Interviewer: How does a small protein grip a site where greasy side chains lie on loops, mixed with lysines and an arginine? That is the problem posed by the probable chemoreceptor glutamine deamidase CheD from Erysipelotrichaceae, possibly just one domain of it.

The target: MKEVVARPGELVIAQQDGIITSYALGSSLGICLYDKEKRVGGYVNSILPENPGAQQNAKYVGDAVMMLYHAMQRYAVHDHQLYAKIIGGAKLFLLPDEDRSKEVGRANIQAAYAALTRLHIPIEGEDVGDMYGRTLHFHIETGIVYIETGNRYVYHI

The starting minibinder, of 65 residues: MKKEELKKVKKDLKKFSPELYEKFKDVDEDEMDIFPYKDALVVELDYGDKSLFVLYKNGKILNIL

The two are predicted to dock like this:
Amino acid sequence: MKEVVARPGELVIAQQDGIITSYALGSSLGICLYDKEKRVGGYVNSILPENPGAQQNAKYVGDAVMMLYHAMQRYAVHDHQLYAKIIGGAKLFLLPDEDRSKEVGRANIQAAYAALTRLHIPIEGEDVGDMYGRTLHFHIETGIVYIETGNRYVYHI
Amino acid sequence: MKKEELKKVKKDLKKFSPELYEKFKDVDEDEMDIFPYKDALVVELDYGDKSLFVLYKNGKILNIL
């Protein structure tokens, strides 16, 4: 069983009995794509919703979804249905004068919905929003994502 | 941002969250990256395998991402 830690903006692909681990998701959004037939999964932890520049960067949710989609295609999954799971997008801190229209977590979630819908990739599970951080373990063999919170609760989607 | 401004971000982090400051206080300003987000900046601090992203505007921390 091989575990790989995905850092923010790092695209990770794993197969078969691989496990992708992503730590301490706050307002960032973990995006999992999974091919159930090939048992191949892709993951990125993205920080910001939209890339203002011209060059692709997986730190941005929209770019990350596209990059994951194309990376998964290299595993000969063209005719296979991909499924998504999204985790994170929390609001951990509030400031008295904060402009809520700039809430990054919500913007990240919305960007993921838009991108996944455009690619016709159904979201099979989600654990998003709220006010707590998450750590996740994406098990490729089963497609199950295990989630830990600050009180060491472990559950899955 | 200049090096002095990045040092101020770390100082502001200490006031905002002493716990987060303790984890990232030794990050060299040369290892801090900056990304635009609307009318604010996101400052990335990397230390080992840990990353912190700070939303910063008008000389203060708005949020931790």

Designer: It has to bury nonpolar surface without stranding charges. Every structure and binding outcome here is a computed prediction, never an assay measurement.

Interviewer: Mutated positions are always the binder's, and the residues they touch are the target's. The first round is F to Y at position 35, which rests on K59, and L to Y at 62, which rests on L95. Tighter, looser or the same?

Designer: About the same, by prediction. Y35 adds a hydrogen bond to K59, but Y62 only grazes L95, so gain and loss may cancel. The start remains the working design.

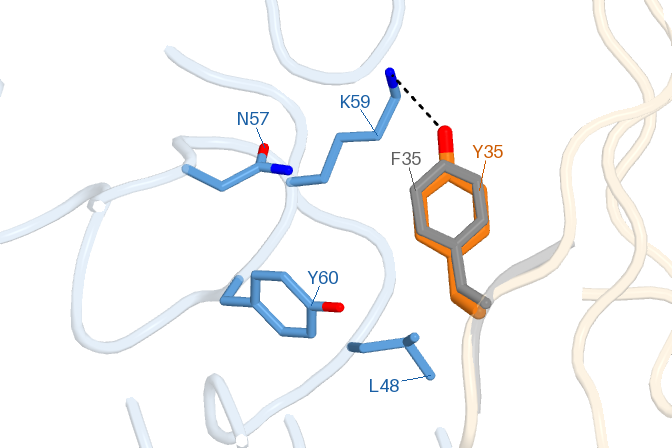
F to Y at 35 near the target's K59 and Y60, with the old side chain gray, the new one orange and target residues blue. The close-ups each come from a single predicted structure, whose polar contacts are dashed; only those that persist from model to model count as bonds in the text.

Interviewer: Take F to M at 53, I to V at 61, L to V at 62 and L to I at 65. F53 covers P8, I47 and K59; I61 grazes L95, L62 packs against it, and L65 meets I47 and V104. How would that fare?

Designer: Likely far worse, with no reliable binding pose. Shrinking or reshaping several hydrophobic side chains at once may spoil the fit.

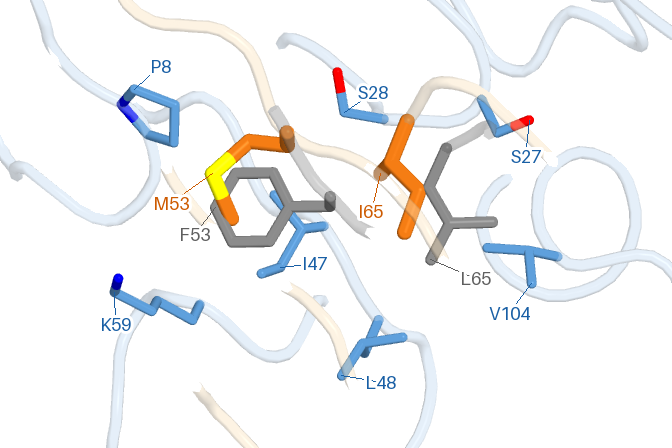
L to I at 65 and F to M at 53, with the target's P8, I47 and V104.

Interviewer: Which way do Y to V at 37 and D to E at 39 push binding? Y37 lies against L48, P49 and V104, and D39 forms a salt bridge with K102.

Designer: Sharply downward in the prediction, which finds no trustworthy pose. Glutamate keeps the charge, so I suspect the lost ring, though neither mutation is isolated.

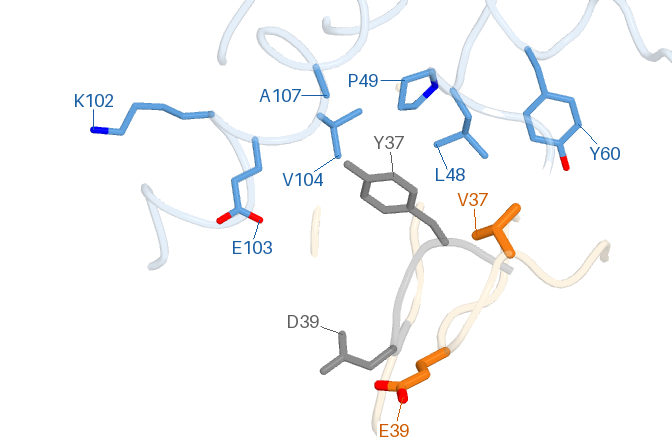
Y to V at 37 and D to E at 39, with the target's L48, P49, K102 and V104.

Interviewer: Your verdict on K to H at 38 and K to T at 50? K38 hydrogen-bonds to the S101 backbone, and K50 has no lasting partner.

Designer: Predicted tighter, so this becomes the working design. H38 leans on K102, T50 hydrogen-bonds to the Y23 backbone, and the binder's D49 settles against V5 and Y23. Shedding two positive charges may also suit a site bearing its own.

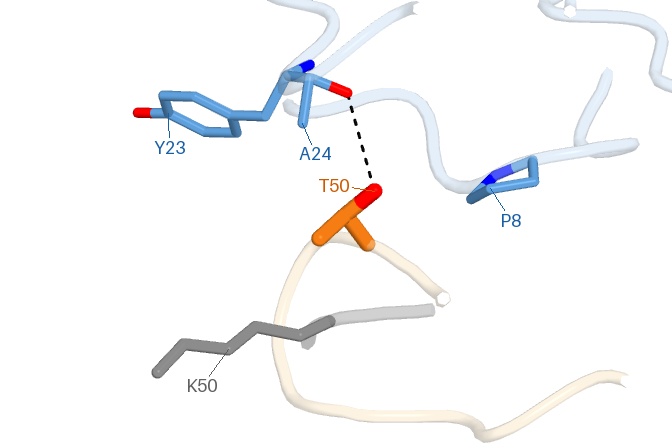
K to T at 50, with the target's P8, Y23 and A24.

Interviewer: Suppose it carries D to G at 49, which touches V5 and Y23, and F to M at 53, now touching P8 and I47?

Designer: Likely far worse. M53 keeps both partners, but G49 scarcely reaches V5, and the binder shifts, pulling its Y37 off P49 and V104. Glycine may leave that loop too little to hold on with.

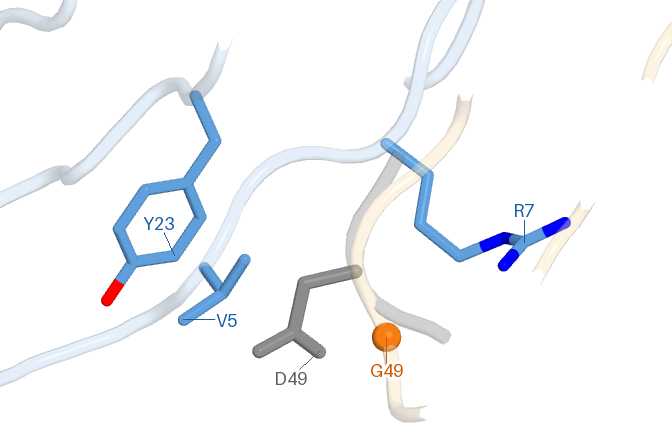
D to G at 49, with the target's V5, R7 and Y23.

Interviewer: Where does binding go if F to M at 53 comes with F to E at 35, the ring against K59?

Designer: Downward, as modelled. E35 makes a salt bridge with K59, yet the pose shifts and the binder's Y37 again leaves P49 and V104. Both shifts involve M53, hinting that a rigid ring there helps seat the binder.

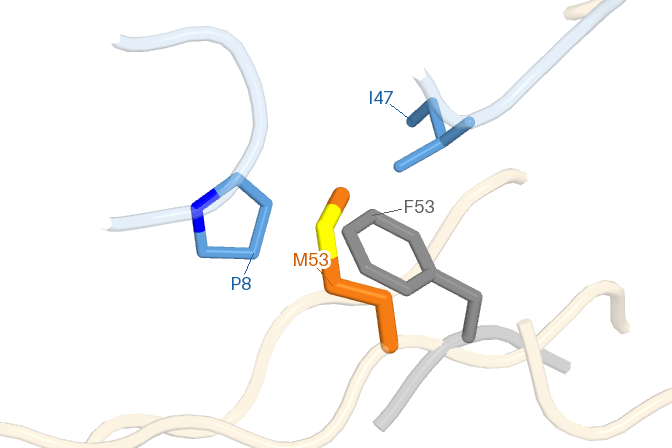
F to M at 53, with the target's P8 and I47.

Interviewer: E to Q at 44, the salt-bridge partner of K59, and L to Q at 65, which lies on V104: tighter or looser?

Designer: Much looser, the prediction says, and no pose is dependable. Losing a charge pair while putting a polar group on a greasy patch could explain it.

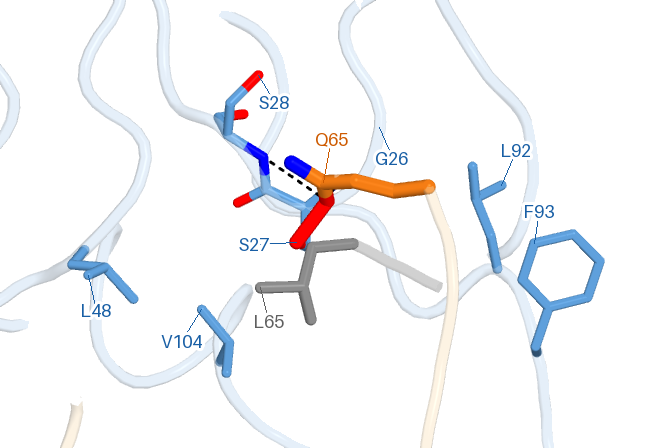
L to Q at 65, with the target's S27, F93 and V104.

Interviewer: Now F to D at 35, Y to W at 37, D to V at 49 and T to I at 50. F35 touches K59; Y37 touches L48, P49, K102 and V104; D49 touches V5 and Y23; T50 bonds to the Y23 backbone. How does that compare?

Designer: Likely better, and all four are carried forward. W37 keeps tyrosine's partners, reaches A107 and hydrogen-bonds to the K102 backbone. D35 pairs with K59 and bonds to Y60, V49 retains V5 and Y23, and I50 lies on Y23 and A24. The binder's E44 and D46 lose their salt bridges, but broader packing plausibly outweighs that. No single mutation can claim the credit.

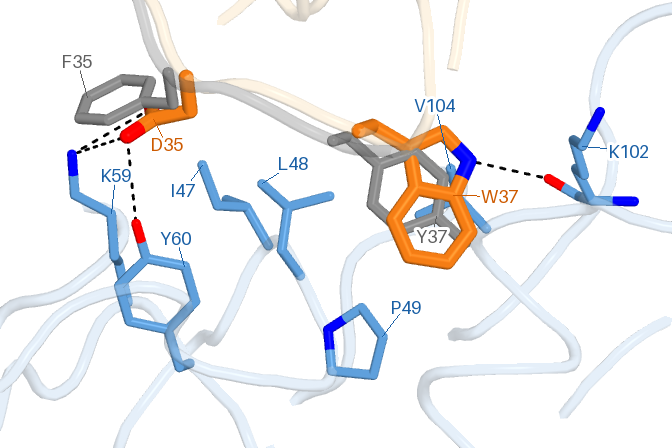
Y to W at 37 and F to D at 35, with the target's L48, P49, K59, Y60 and V104.

Interviewer: What direction for D to E at 33, which has no steady contact, and E to I at 44, now just brushing P8?

Designer: Steeply downward, by prediction. E33 gains a salt bridge with K59, but I44 hardly reaches I47, and the binder's I50 lets go of Y23 and A24. That lost packing may matter more than the new charge pair.

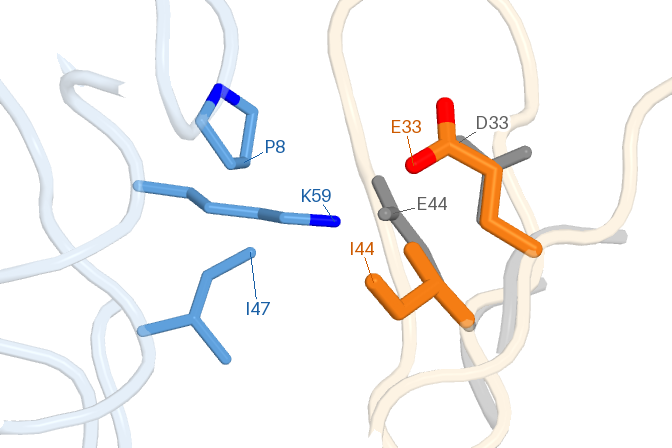
E to I at 44 and D to E at 33, with the target's P8, I47 and K59.

Interviewer: Give a verdict on V to Y at 49, against V5 and Y23, and S to W at 51, against P8.

Designer: Predicted much looser, without a credible pose. There may be no room here for two large rings.

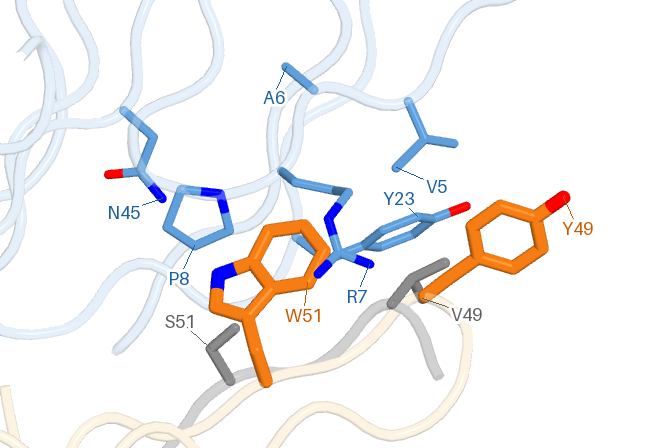
S to W at 51 and V to Y at 49, with the target's V5, P8 and Y23.

Interviewer: How would D to F at 35 fare with E to I at 44? D35 engages L48, K59 and Y60, while E44 skims P8.

Designer: Likely worse. F35 covers I47, L48 and K59, and I44 meets I47, but the Y60 bond goes and the binder's I50 again leaves Y23. Both rounds with I44 share that last loss, so isoleucine may be a poor fit.

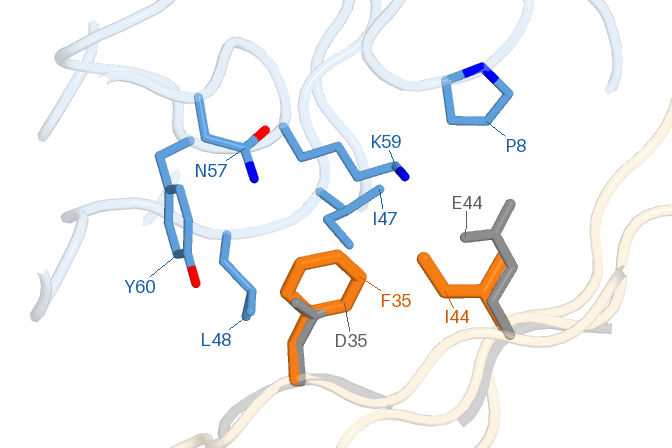
D to F at 35 and E to I at 44, with the target's I47, L48, K59 and Y60.

Interviewer: And which way for D to L at 30, with no regular partner, plus V to E at 49, on V5 and Y23?

Designer: Far down in the prediction, with no convincing pose. Aspartate is tolerated at 49 earlier, so charge alone is a weak explanation. Glutamate's length or the new leucine could be responsible.

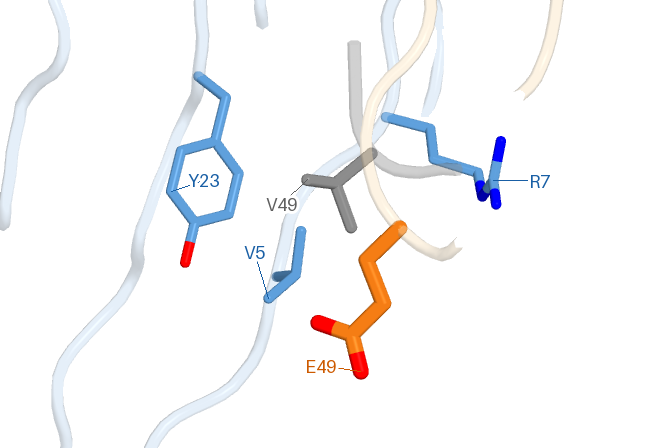
V to E at 49, with the target's V5, R7 and Y23.

Interviewer: Tighter or looser with V to S at 27 and N to G at 63? V27 has no stable target contact. N63 hydrogen-bonds to E98 and the F93 backbone, and rests on L95.

Designer: Much looser, as computed. G63 gives up those bonds and only grazes F93 and L94. S27 still has no partner, so any harm it does might come through the binder's own fold.

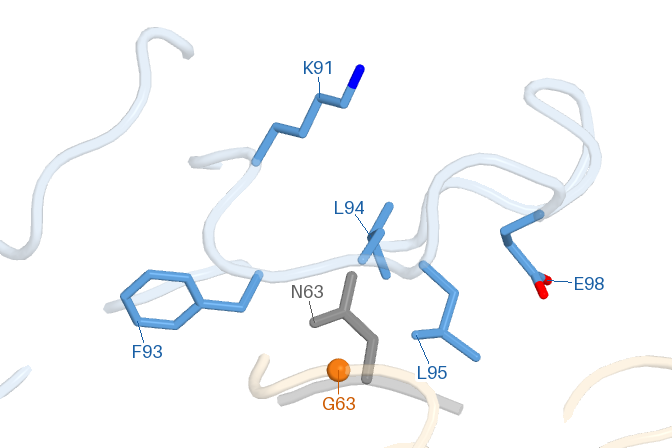
N to G at 63, with the target's F93, L95 and E98.

Interviewer: Were the binder to combine D to F at 35 with N to G at 63, giving up the same contacts around K59 and F93, how would it do?

Designer: Likely better, making it the working design. F35 spreads over I47, L48 and K59, while G63 skims F93 and L95. The binder's E44 regains its salt bridge with K59, and its L62 packs against L95. Each mutation loses earlier in other company, so I44 and S27 may be the liabilities there, or these two may work together.

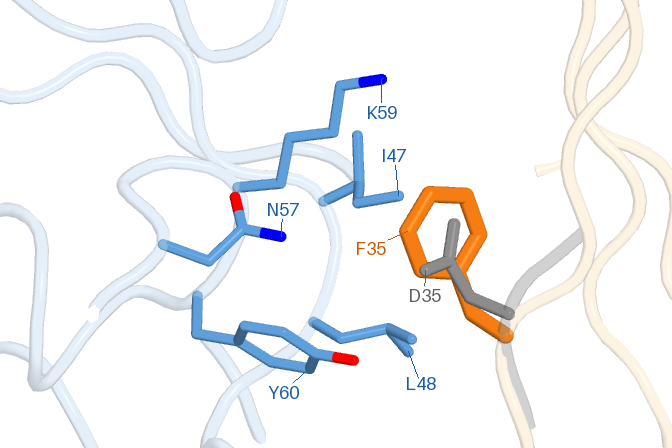
D to F at 35, with the target's I47, L48, K59 and Y60.

Interviewer: Where do E to Q at 44, I to Y at 50, F to L at 53 and L to V at 65 push it? E44 pairs with K59, I50 touches Y23, F53 covers P8 and I47, and L65 meets S27 and V104.

Designer: Downward, by prediction. Y50 adds A24, but Q44 offers K59 only a hydrogen bond, L53 loses P8, and V65 loses V104. The smaller side chains seem to fall short.

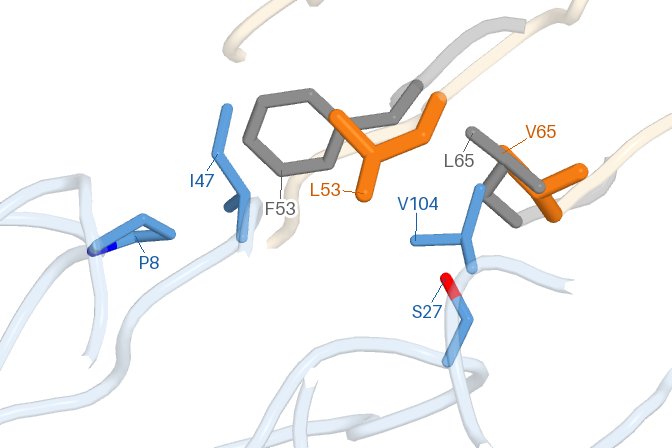
L to V at 65 and F to L at 53, with the target's P8, S27, I47 and V104.

Interviewer: Your call on D to W at 46, S to Y at 51, L to I at 62 and G to R at 63? D46 pairs with R7, S51 brushes P8, L62 rests on L95, and G63 skims F93 and L95.

Designer: Predicted much looser. Y51 engages R7 and P8, and R63 reaches L95, but W46 finds no partner and I62 hardly meets L95. The binder shifts, taking its W37 off K102 and V104, perhaps forced by the added bulk.

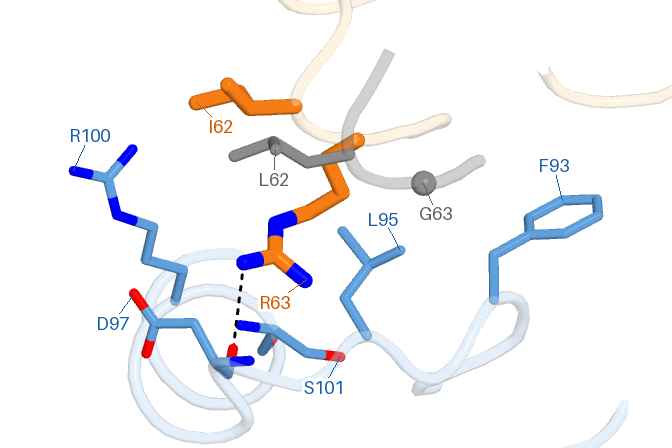
G to R at 63 and L to I at 62, with the target's F93 and L95.

Interviewer: How would it fare with L to K at 62, on L95, and I to L at 64, lightly touching L92 and F93?

Designer: Likely worse. Both new residues keep the same partners, so the contacts don't explain it.

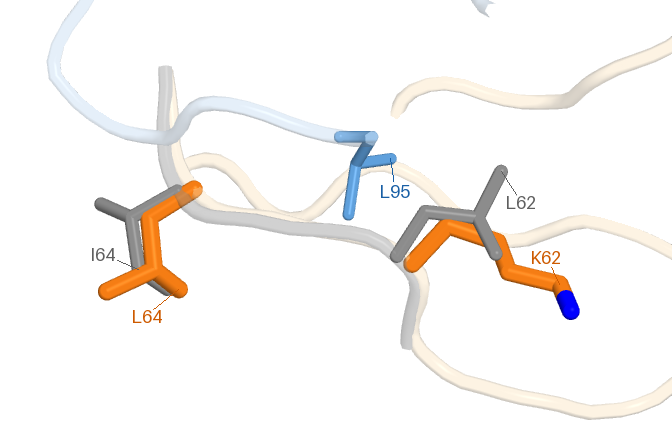
L to K at 62 and I to L at 64, with the target's L95.

Interviewer: What direction for F to Y at 35, P to R at 36, D to N at 39 and L to F at 65? F35 covers I47, L48 and K59; P36 grazes L48 and P52; D39 pairs with K102; L65 meets S27 and V104.

Designer: Strongly downward, as modelled. Y35 and F65 keep those partners, and Y35 adds a hydrogen bond to K59. But N39 loses the salt bridge and R36 merely grazes L48, so extra positive charge near the target's lysines may hurt.

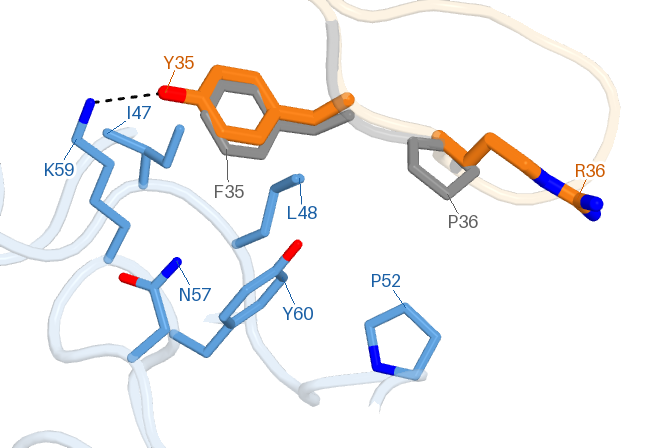
F to Y at 35 and P to R at 36, with the target's L48, P52 and K59.

Interviewer: Which design comes out best?

Designer: The one from round fourteen, predicted to bind far better than the start, with a confidently modelled interface. It carries W37, H38, V49, I50 and G63, with position 35 back at phenylalanine.

Its sequence: MKKEELKKVKKDLKKFSPELYEKFKDVDEDEMDIFPWHDALVVELDYGVISLFVLYKNGKILGIL

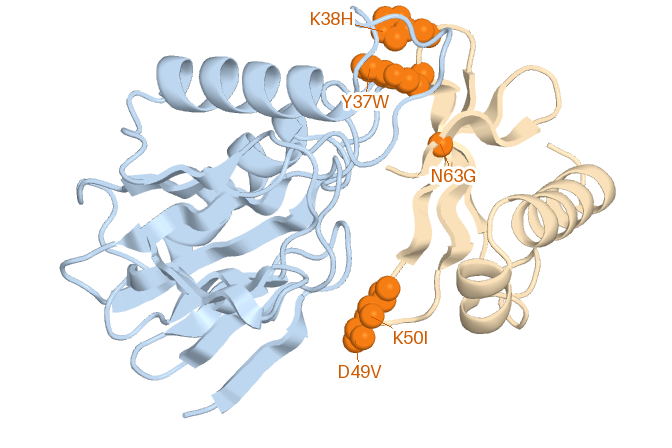
The whole final complex, with the target pale blue, the binder pale orange and side chains that differ from the start as orange spheres.

Interviewer: So what does this target want?

Designer: The predictions favor a large aromatic at binder position 37, against the target's L48, P49 and V104, and phenylalanine at 53, over P8 and I47. Position 35 accommodates a ring or aspartate beside K59. Leucines at 62 and 65 suit the target's L95 and V104, and modest hydrophobic side chains at 49 and 50 suit its V5 and Y23. Around these, acids at binder positions 33 and 44 meet K59, one at 39 meets K102, and one at 46 meets R7.

The predictions disfavor trimming the hydrophobic anchors, neutralizing the acids at 39, 44 or 46, putting large rings at 51, and adding positive charge. Since mutations always arrive in groups, each preference is an inference. Above all, they suggest avoiding a new contact that comes at the price of unseating the ring at 37.